A binder for this site on the anti-sigma factor antagonist from Spirochaetia faces a mixed chemical problem. The largely helical surface sets oily leucine, isoleucine and valine side chains among serines, acidic groups and several arginines. Covering nonpolar surface is generally favorable, but polar groups stripped of water need new partners.

Target sequence: MDSISRNRKGDVDILTVKGNIQHTDSPVFEKELERTLEQGSRLIVLDLTAVQHICSSALGALISVKRRIRRHEGDVRIVTTAGDVLRVLQITLLDRVFLVFDNLDAAVHSYQVRGQGHETP

Starting minibinder, 85 residues: SSNLSKEERAEIMKEYRARNAKEFLDLFYSKDDGKTDIKKLLAFSKKQKAEVKKLLKIAPKSEDLIILYNFLIEFIKALEEKLAQ

Structure prediction before any mutation:
């Protein structure tokens, strides 16, 4: 795992990961997700388009974060394209738990349409 | 023999997903007290590993089942480590 970077668009926090998330990266990946929750983030986009592999313990961290943020009416939405990450999400049934998008803008805009239960214009 | 087609292997994976999706979602959306949640997820994962092992006897060349089996081994290990803390 080469980096995790943060950006914010409106009230959406974007975590961008570069490089593979190996088993040895899982503690750092989990810590960064937990730090994002502790800072009060509620609308998270996890951009995995530059990630070609994610290990099972990192997926476990995602499950934990999704369950915790949901209690505060937040969400974690995933950006990935066709490849191993999408295949693993499908194989593990996590595509039934997370909303998965093939581009960053679609994921960010998905919070404007439905994410807060507000009326749309 | 064990020479299932790609289509037959894909159907096995599709049926596995259909049988198990509801229980997985129910576990995910359950209201729990933390440690009970980890124990429930561990029990589900062990049951899934046993089911996938049986499916691998039928479809030993299924790449998806092999990936899933290896994922479950590592996921179970991670959950057991969390419970030991």
């Amino acid at each position: 795992m080469d980096s995790i970077s943060r950006n914010r668009k409106g009230d959406v926090d974007i975590l961008t990961v570069k490089g593979n998330i190996q088993h040895t990266d899982s503690p750092v990946f989990e810590k960064e997700l937990e730090r994002t929750l502790e800072q009060g983030s509620r609308l998270i986009v996890l951009d995995l388009t530059a990630v070609q592999h994610i290990c099972s313990s990192a997926l476990g961290a995602l499950i934990s974060v999704k369950r915790r943020i949901r209690r505060h009416e937040g969400d974690v939405r995933i950006v990935t394209t066709a490849g191993d990450v999408l295949r693993v999400l499908q194989i593990t049934l996590l595509d039934r738990v997370f909303l998965v998008f093939d581009n960053l803008d679609a994921a960010v805009h998905s919070y404007q349409v439905r994410g807060q239960g507000h009326e749309t214009p | 023999s064990s020479n299932l087609s790609k289509e037959e292997r894909a159907e096995i994976m599709k049926e596995y997903r259909a049988r198990n999706a509801k229980e997985f979602l129910d576990l995910f959306y359950s209201k729990d007290d933390g440690k009970t949640d980890i124990k429930k997820l561990l029990a589900f994962s062990k049951k899934q590993k046993a089911e996938v092992k049986k499916l691998l006897k039928i479809a030993p060349k299924s790449e998806d089942l092999i990936i899933l089996y290896n994922f479950l081994i590592e996921f179970i290990k991670a959950l057991e480590e969390k419970l030991a803390q």

The structures here are modeled, so every binding effect is a prediction, not a measurement. Each design makes one or more swaps in the working design, meaning the best binder so far.

## Design 1: F28Y/D64E/E74S

Does F28Y/D64E/E74S sacrifice binding strength?

Prediction: Yes, strength is sacrificed. In the binder's first helix, Tyr28 gains target Leu94 but gives up phenylalanine's contacts with target Lys66 and Arg67. In its third helix, Glu64 loses the salt bridge to target Arg87, while position 74 stays marginal. Either loss could matter, and the starting design stays.

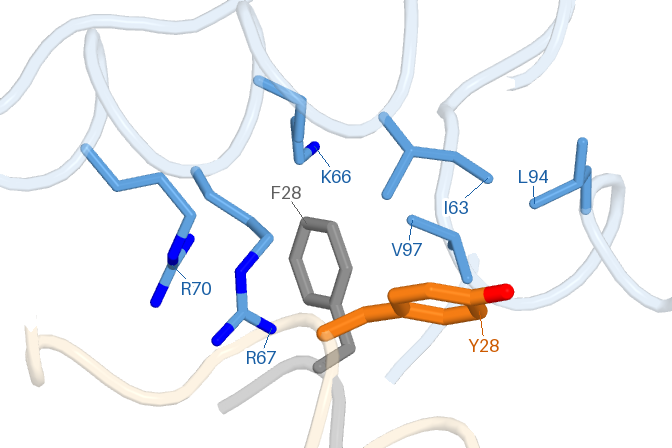
F28Y, with the old side chain gray, the new one orange, and target residues including Ile63, Lys66, Arg67 and Leu94 blue. These views use one predicted model apiece and draw its polar contacts as dashes; some don't hold up in repeat predictions, and the text doesn't count them.

## Design 2: L25T/Y29N/D64Y

Is L25T/Y29N/D64Y a stronger or weaker binder than the working design?

Prediction: Weaker. The binder's smaller Thr25 and Asn29 only graze target Arg96 and Arg70, where their predecessors rest firmly. Uncharged Tyr64 cannot keep the salt bridge to target Arg87. The cost may be shared among these swaps.

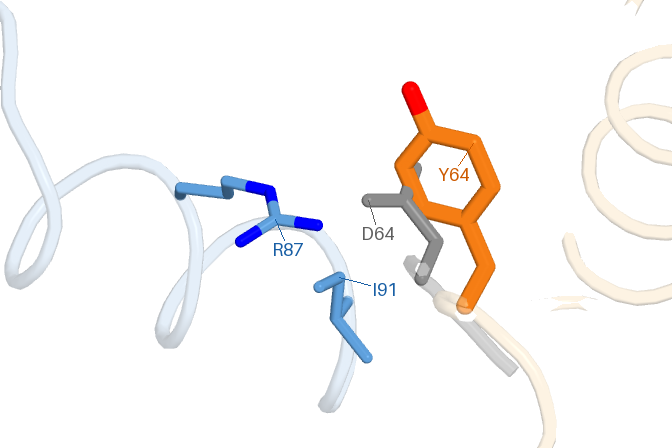
D64Y beside target Arg87 and Ile91.

## Design 3: Y29I/L68V

Is Y29I/L68V worth synthesizing for tighter binding?

Prediction: No, it probably binds worse. Binder Ile29 scarcely reaches target Arg70, which the tyrosine lies against, although Val68 still meets target Ile91. Other contacts also disappear, including the salt bridge from binder Glu63 to target Arg87, so the cause is uncertain.

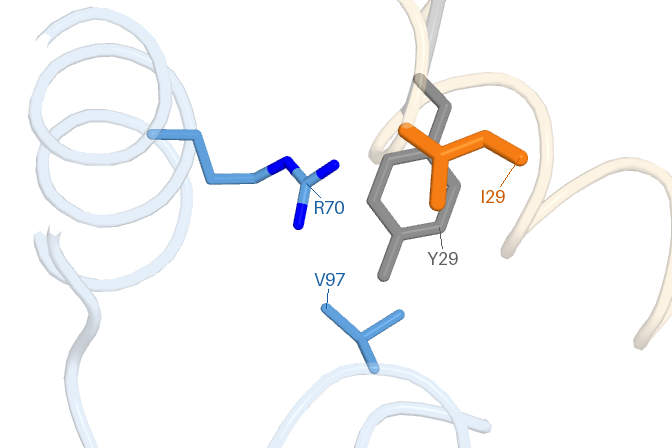
Y29I with target Arg70 and Val97.

## Design 4: M13W

Does M13W cost binding strength?

Prediction: Yes, a great deal. Both side chains touch target Ile91 from the binder's first helix, but with tryptophan present, binder Asp64 loses its own contact there. A rigid ring may fit less well than flexible methionine, though the contacts hardly explain so large a drop.

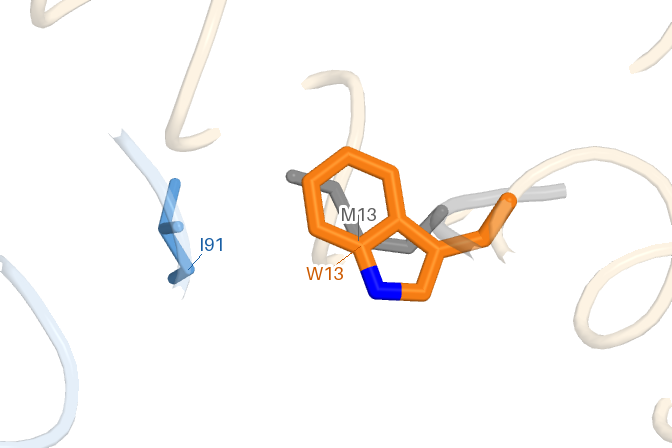
M13W next to target Ile91.

## Design 5: G34E/E74D/A78S

Does G34E/E74D/A78S bind more strongly or more weakly than the working design?

Prediction: More strongly. In the binder's third helix, Asp74 hydrogen-bonds to target Ser56, which the longer glutamate only brushes. Binder Glu34 skims target Arg71, and binder Ser78 has no steady partner. A better-placed carboxylate is a plausible cause, but no swap is tested alone. All three carry forward.

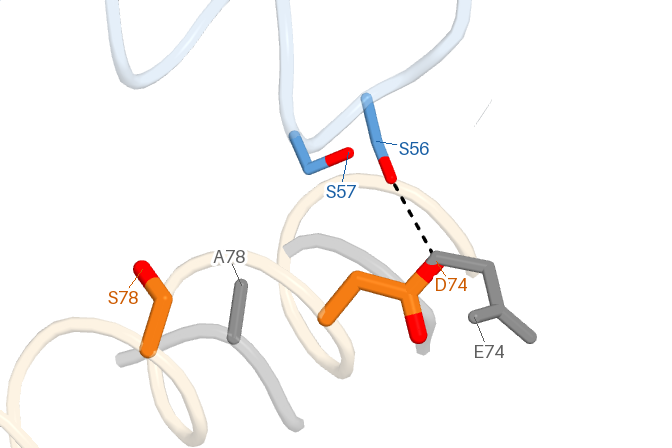
E74D/A78S near target Ser56 and Ser57.

## Design 6: R17E

Is R17E worth making if the goal is tighter binding?

Prediction: No, it likely binds less well. Arg17, in the binder's first helix, pairs with target Asp95 and hydrogen-bonds to the backbone of target Gln90. Glutamate trades both for a salt bridge to target Arg96, and binder Met13 leaves target Ile91. The new pairing apparently fails to repay those losses.

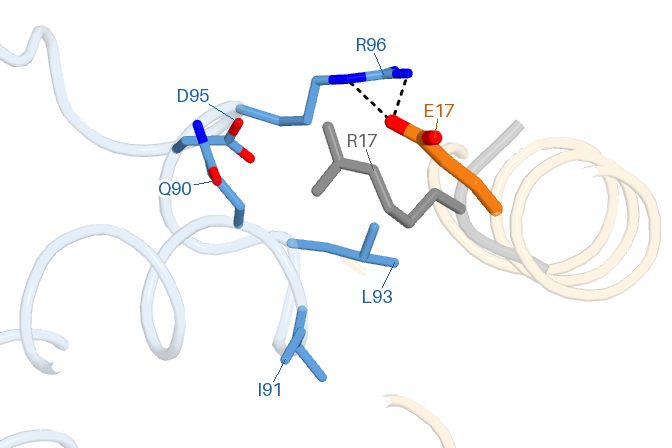
R17E among target Gln90, Leu93, Asp95 and Arg96.

## Design 7: F24R/Y29W/K82T

Does F24R/Y29W/K82T give up binding strength?

Prediction: Yes, by a large margin. Binder Phe24 normally nestles against target Leu93, Leu94 and Val97. Arginine loses the latter two and pairs with target Asp95. Binder Trp29 meets target Arg96 instead of Arg70, and binder Thr82 forfeits the salt bridge to target Glu30. Charge probably suits the oily patch poorly, but the whole binder sits differently, obscuring individual effects.

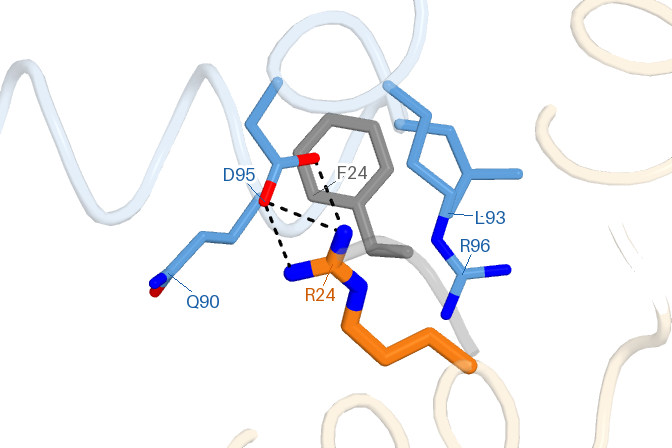
F24R with target Gln90, Leu93, Asp95 and Arg96, the old binder overlaid on the new pose.

## Design 8: R17T

Is R17T a stronger or weaker binder than the working design?

Prediction: Weaker. Threonine still touches target Leu93 but lacks arginine's links to target Gln90 and Asp95, presumably because it is short and neutral. Contacts gained by binder Leu25 and Phe28 do not appear to compensate.

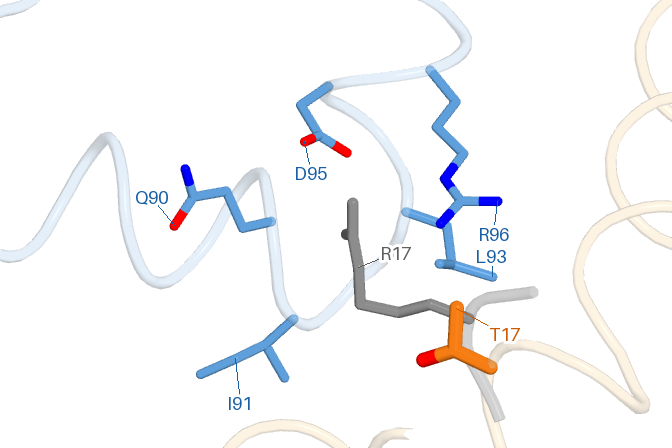
R17T near target Gln90, Leu93 and Asp95.

## Design 9: L27V/F28M

Does L27V/F28M merit synthesis as a tighter binder?

Prediction: Yes, it is likely worth making. Binder Met28 keeps the ring's contacts with target Ile63, Lys66, Arg67 and Val97, while binder Val27 has no steady contact. A backbone hydrogen bond to target Arg70 shifts from binder position 28 to 29. Flexible methionine may let the helix end settle, though the contacts give no clear explanation. Both swaps join the working design.

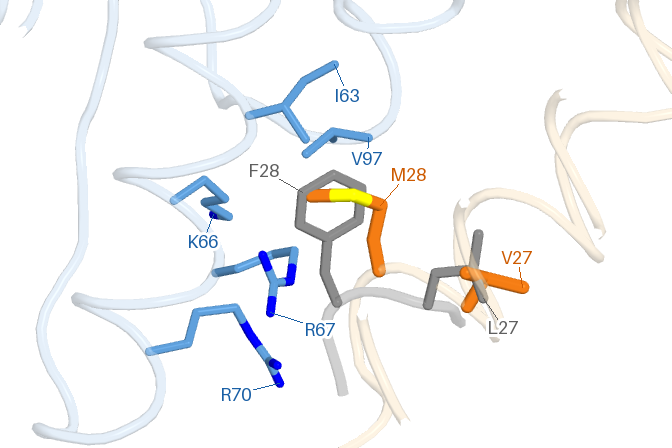
L27V/F28M with target Ile63, Lys66, Arg67, Arg70 and Val97.

## Design 10: R17N

Does R17N sacrifice binding strength?

Prediction: Yes, heavily. Asparagine retains contact with target Leu93 but, like glutamate and threonine, loses the bonds to target Gln90 and Asp95. Together these swaps suggest that polarity alone is insufficient here and that arginine's reach and positive charge matter.

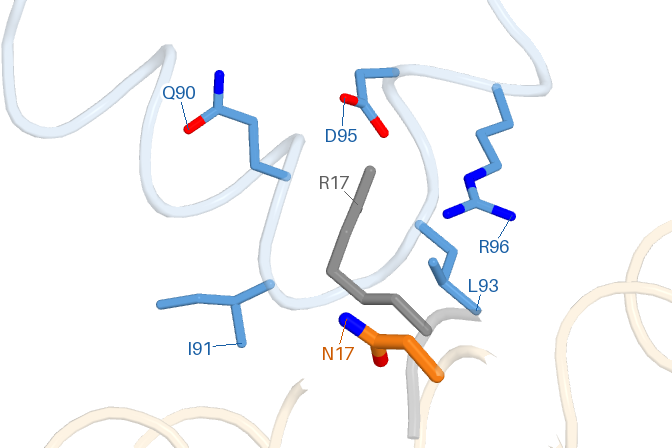
R17N beside target Gln90, Leu93 and Asp95.

## Design 11: N20I/F24S/M28W

Is N20I/F24S/M28W stronger or weaker than the working design?

Prediction: Much weaker. Binder Ser24 abandons the target's Leu93, Leu94 and Val97 patch, although binder Ile20 picks up the first of these. Binder Trp28 loses target Lys66 and Arg67. Both designs lacking Phe24 fare very badly, which implicates that ring without isolating it.

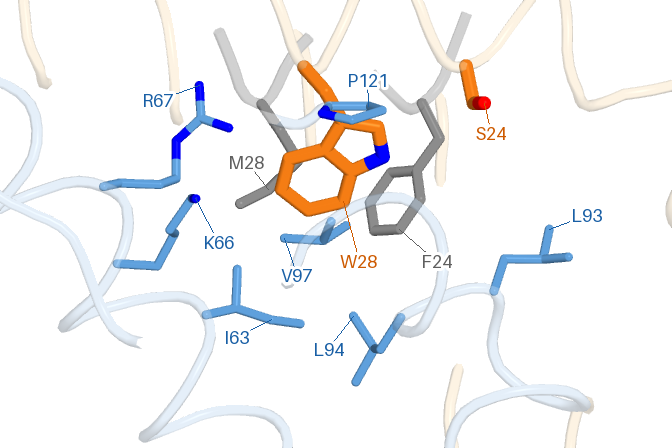
F24S/M28W with target residues including Ile63, Leu93, Leu94 and Val97.

## Design 12: E34D/I38E/L68I

Is E34D/I38E/L68I worth synthesizing for tighter binding?

Prediction: No, it probably binds far worse. Binder Asp34 gains a salt bridge to target Arg71, position 38 remains peripheral, and binder Ile68 keeps contact with target Ile91. These contacts do not explain the drop. A new charge at 38 or altered branching at 68 might disturb the binder's own packing.

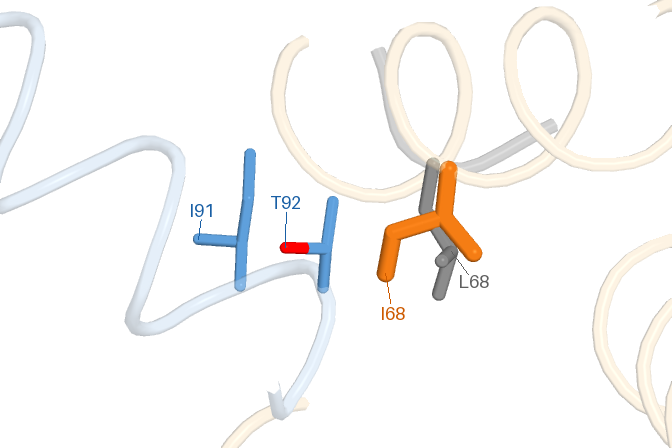
L68I beside target Ile91 and Thr92.

## Design 13: E63D

Does E63D cost binding strength?

Prediction: No, strength is roughly preserved. Shortening this acid in the binder's third helix removes its salt bridge to target Arg87. That pairing seems dispensable, perhaps because water competes well for exposed charges. With no gain, the working design keeps Glu63.

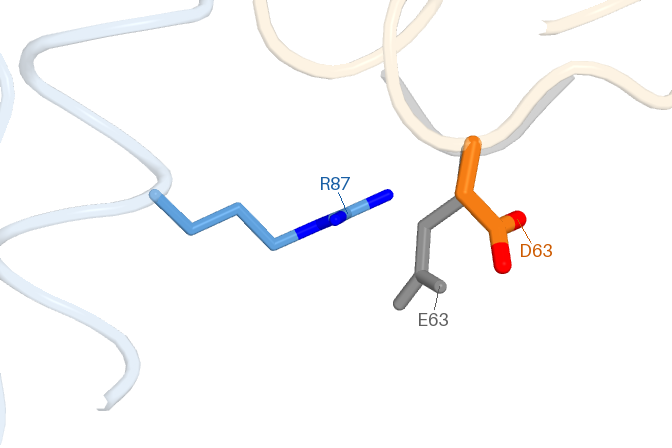
E63D near target Arg87.

## Design 14: D37F

Is D37F a stronger or weaker binder than the working design?

Prediction: Stronger. This position in the binder's second helix trades a salt bridge with target Arg71 for a ring lying against target Ile63 and Arg67. Covering isoleucine and part of the long arginine side chain plausibly pays better. Neighbors adjust too, with binder Glu34 now forming a salt bridge to target Arg67. The swap carries forward.

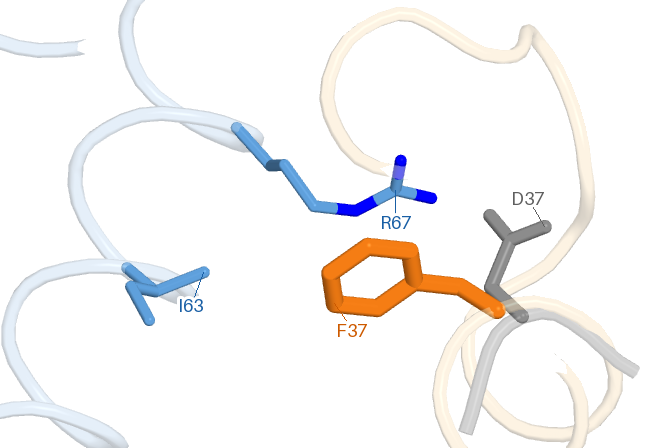
D37F with target Ile63 and Arg67, the old binder overlaid on the new pose.

## Design 15: L68K

Is L68K worth making for a tighter complex?

Prediction: No, binding probably weakens. Binder Leu68 sits against target Ile91 and Thr92. Lysine adds a hydrogen bond to the former's backbone but loses the latter. That bond may not repay the cost of bringing a charge onto a largely nonpolar surface.

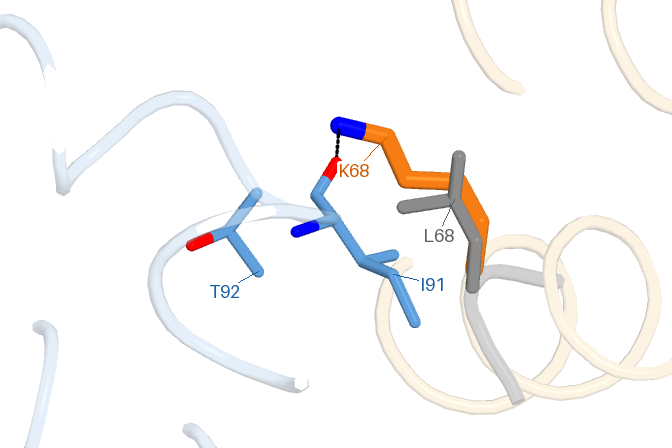
L68K next to target Ile91 and Thr92.

## Design 16: M28Y/Y29N

Does M28Y/Y29N sacrifice binding strength?

Prediction: No, it stays about level. Binder Tyr28 adds contacts with target Lys66, Arg67 and Arg70. Binder Asn29 hydrogen-bonds to target Arg70 but surrenders tyrosine's contacts with target Val97, Thr120 and Pro121. Gains and losses may cancel, and neither swap is kept.

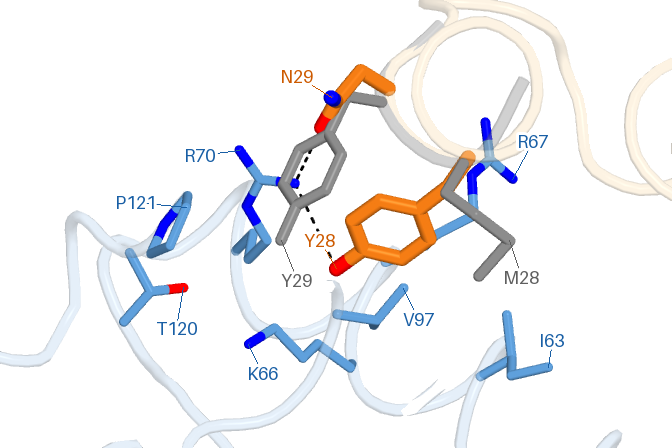
M28Y/Y29N among target residues including Lys66, Arg67, Arg70 and Pro121.

## Design 17: D32G

Is D32G stronger or weaker than the working design?

Prediction: Neither, about on par with it. This binder loop residue hydrogen-bonds to target Arg67 through its backbone, which glycine also does. The side chain appears to add little, and the working design is unchanged.

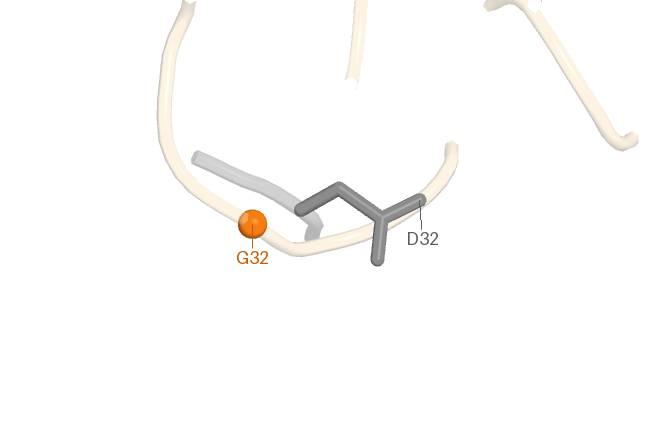
D32G, with no target residue near enough to be drawn.

## Design 18: E34Q/I67L/L68Y

Does E34Q/I67L/L68Y merit synthesis as a tighter binder?

Prediction: No, it probably binds worse. Binder Gln34 keeps the hydrogen bond to target Ser64 but, being neutral, loses the salt bridge to target Arg67. Binder Leu67 and Tyr68 retain their predecessors' partners. Lost charge or a poorer fit could be responsible.

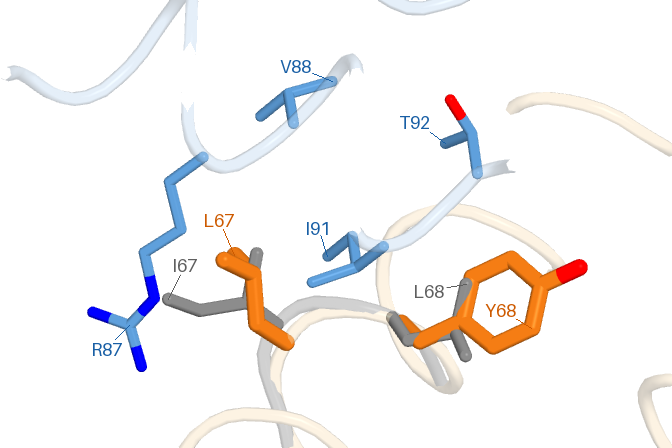
I67L/L68Y with target Arg87, Val88, Ile91 and Thr92.

## Design 19: A21E/T36I

Does A21E/T36I give up binding strength?

Prediction: No, strength is about the same. In the binder's first helix, Glu21 forms a salt bridge to target Arg96, which alanine hardly reaches. Position 36 stays off the interface. The new pair may only just repay its loss of water, and neither swap is kept.

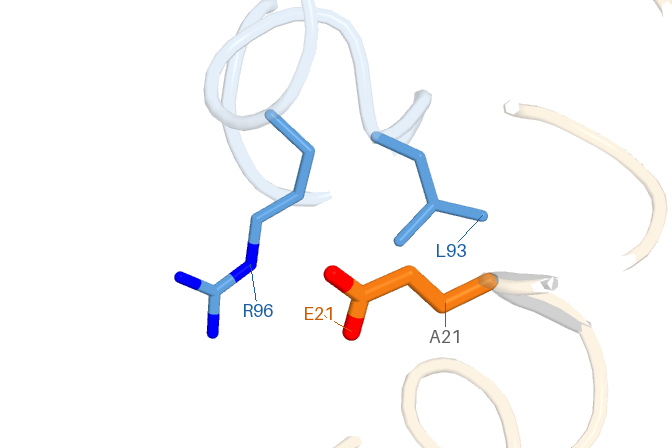
A21E beside target Leu93 and Arg96.

## What the predictions favor

The best design overall carries L27V/F28M/G34E/D37F/E74D/A78S and is predicted to bind far better than the start, with a confidently modeled interface.

Final sequence: SSNLSKEERAEIMKEYRARNAKEFLDVMYSKDDEKTFIKKLLAFSKKQKAEVKKLLKIAPKSEDLIILYNFLIDFIKSLEEKLAQ

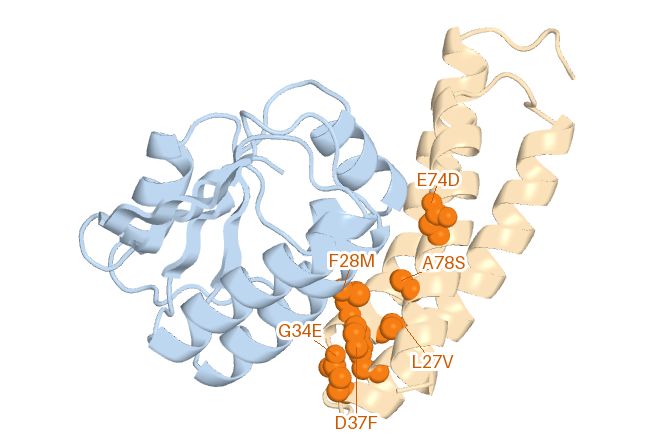
The whole final complex, with the target pale blue, the binder pale orange and side chains that differ from the start as orange spheres.

The predictions favor well-fitted nonpolar side chains over the target's oily patches. Binder Phe24 covers target Leu93, Leu94 and Val97, binder Met28 and Phe37 share target Ile63, and binder Met13 and Leu68 meet target Ile91. The binder's Phe71 and Phe75 also line the interface, though no swap tests them.

Among polar residues, the clearest preference is for arginine at binder position 17, reaching target Asp95 and the Gln90 backbone. Acids at binder positions 34 and 74 belong to a favored combination, although only Glu34 has steady partners in the final model, target Ser64 and Arg67. Salt bridges from binder positions 21 and 63 seem to matter little.

The predictions argue against a shorter or acidic residue at binder position 17, tryptophan at 13 and lysine at 68. Less directly, because the swaps come in groups, they also disfavor polar residues at 24 and the other replacements tried for Leu68. An extra salt bridge or hydrogen bond is best weighed against the contacts it displaces.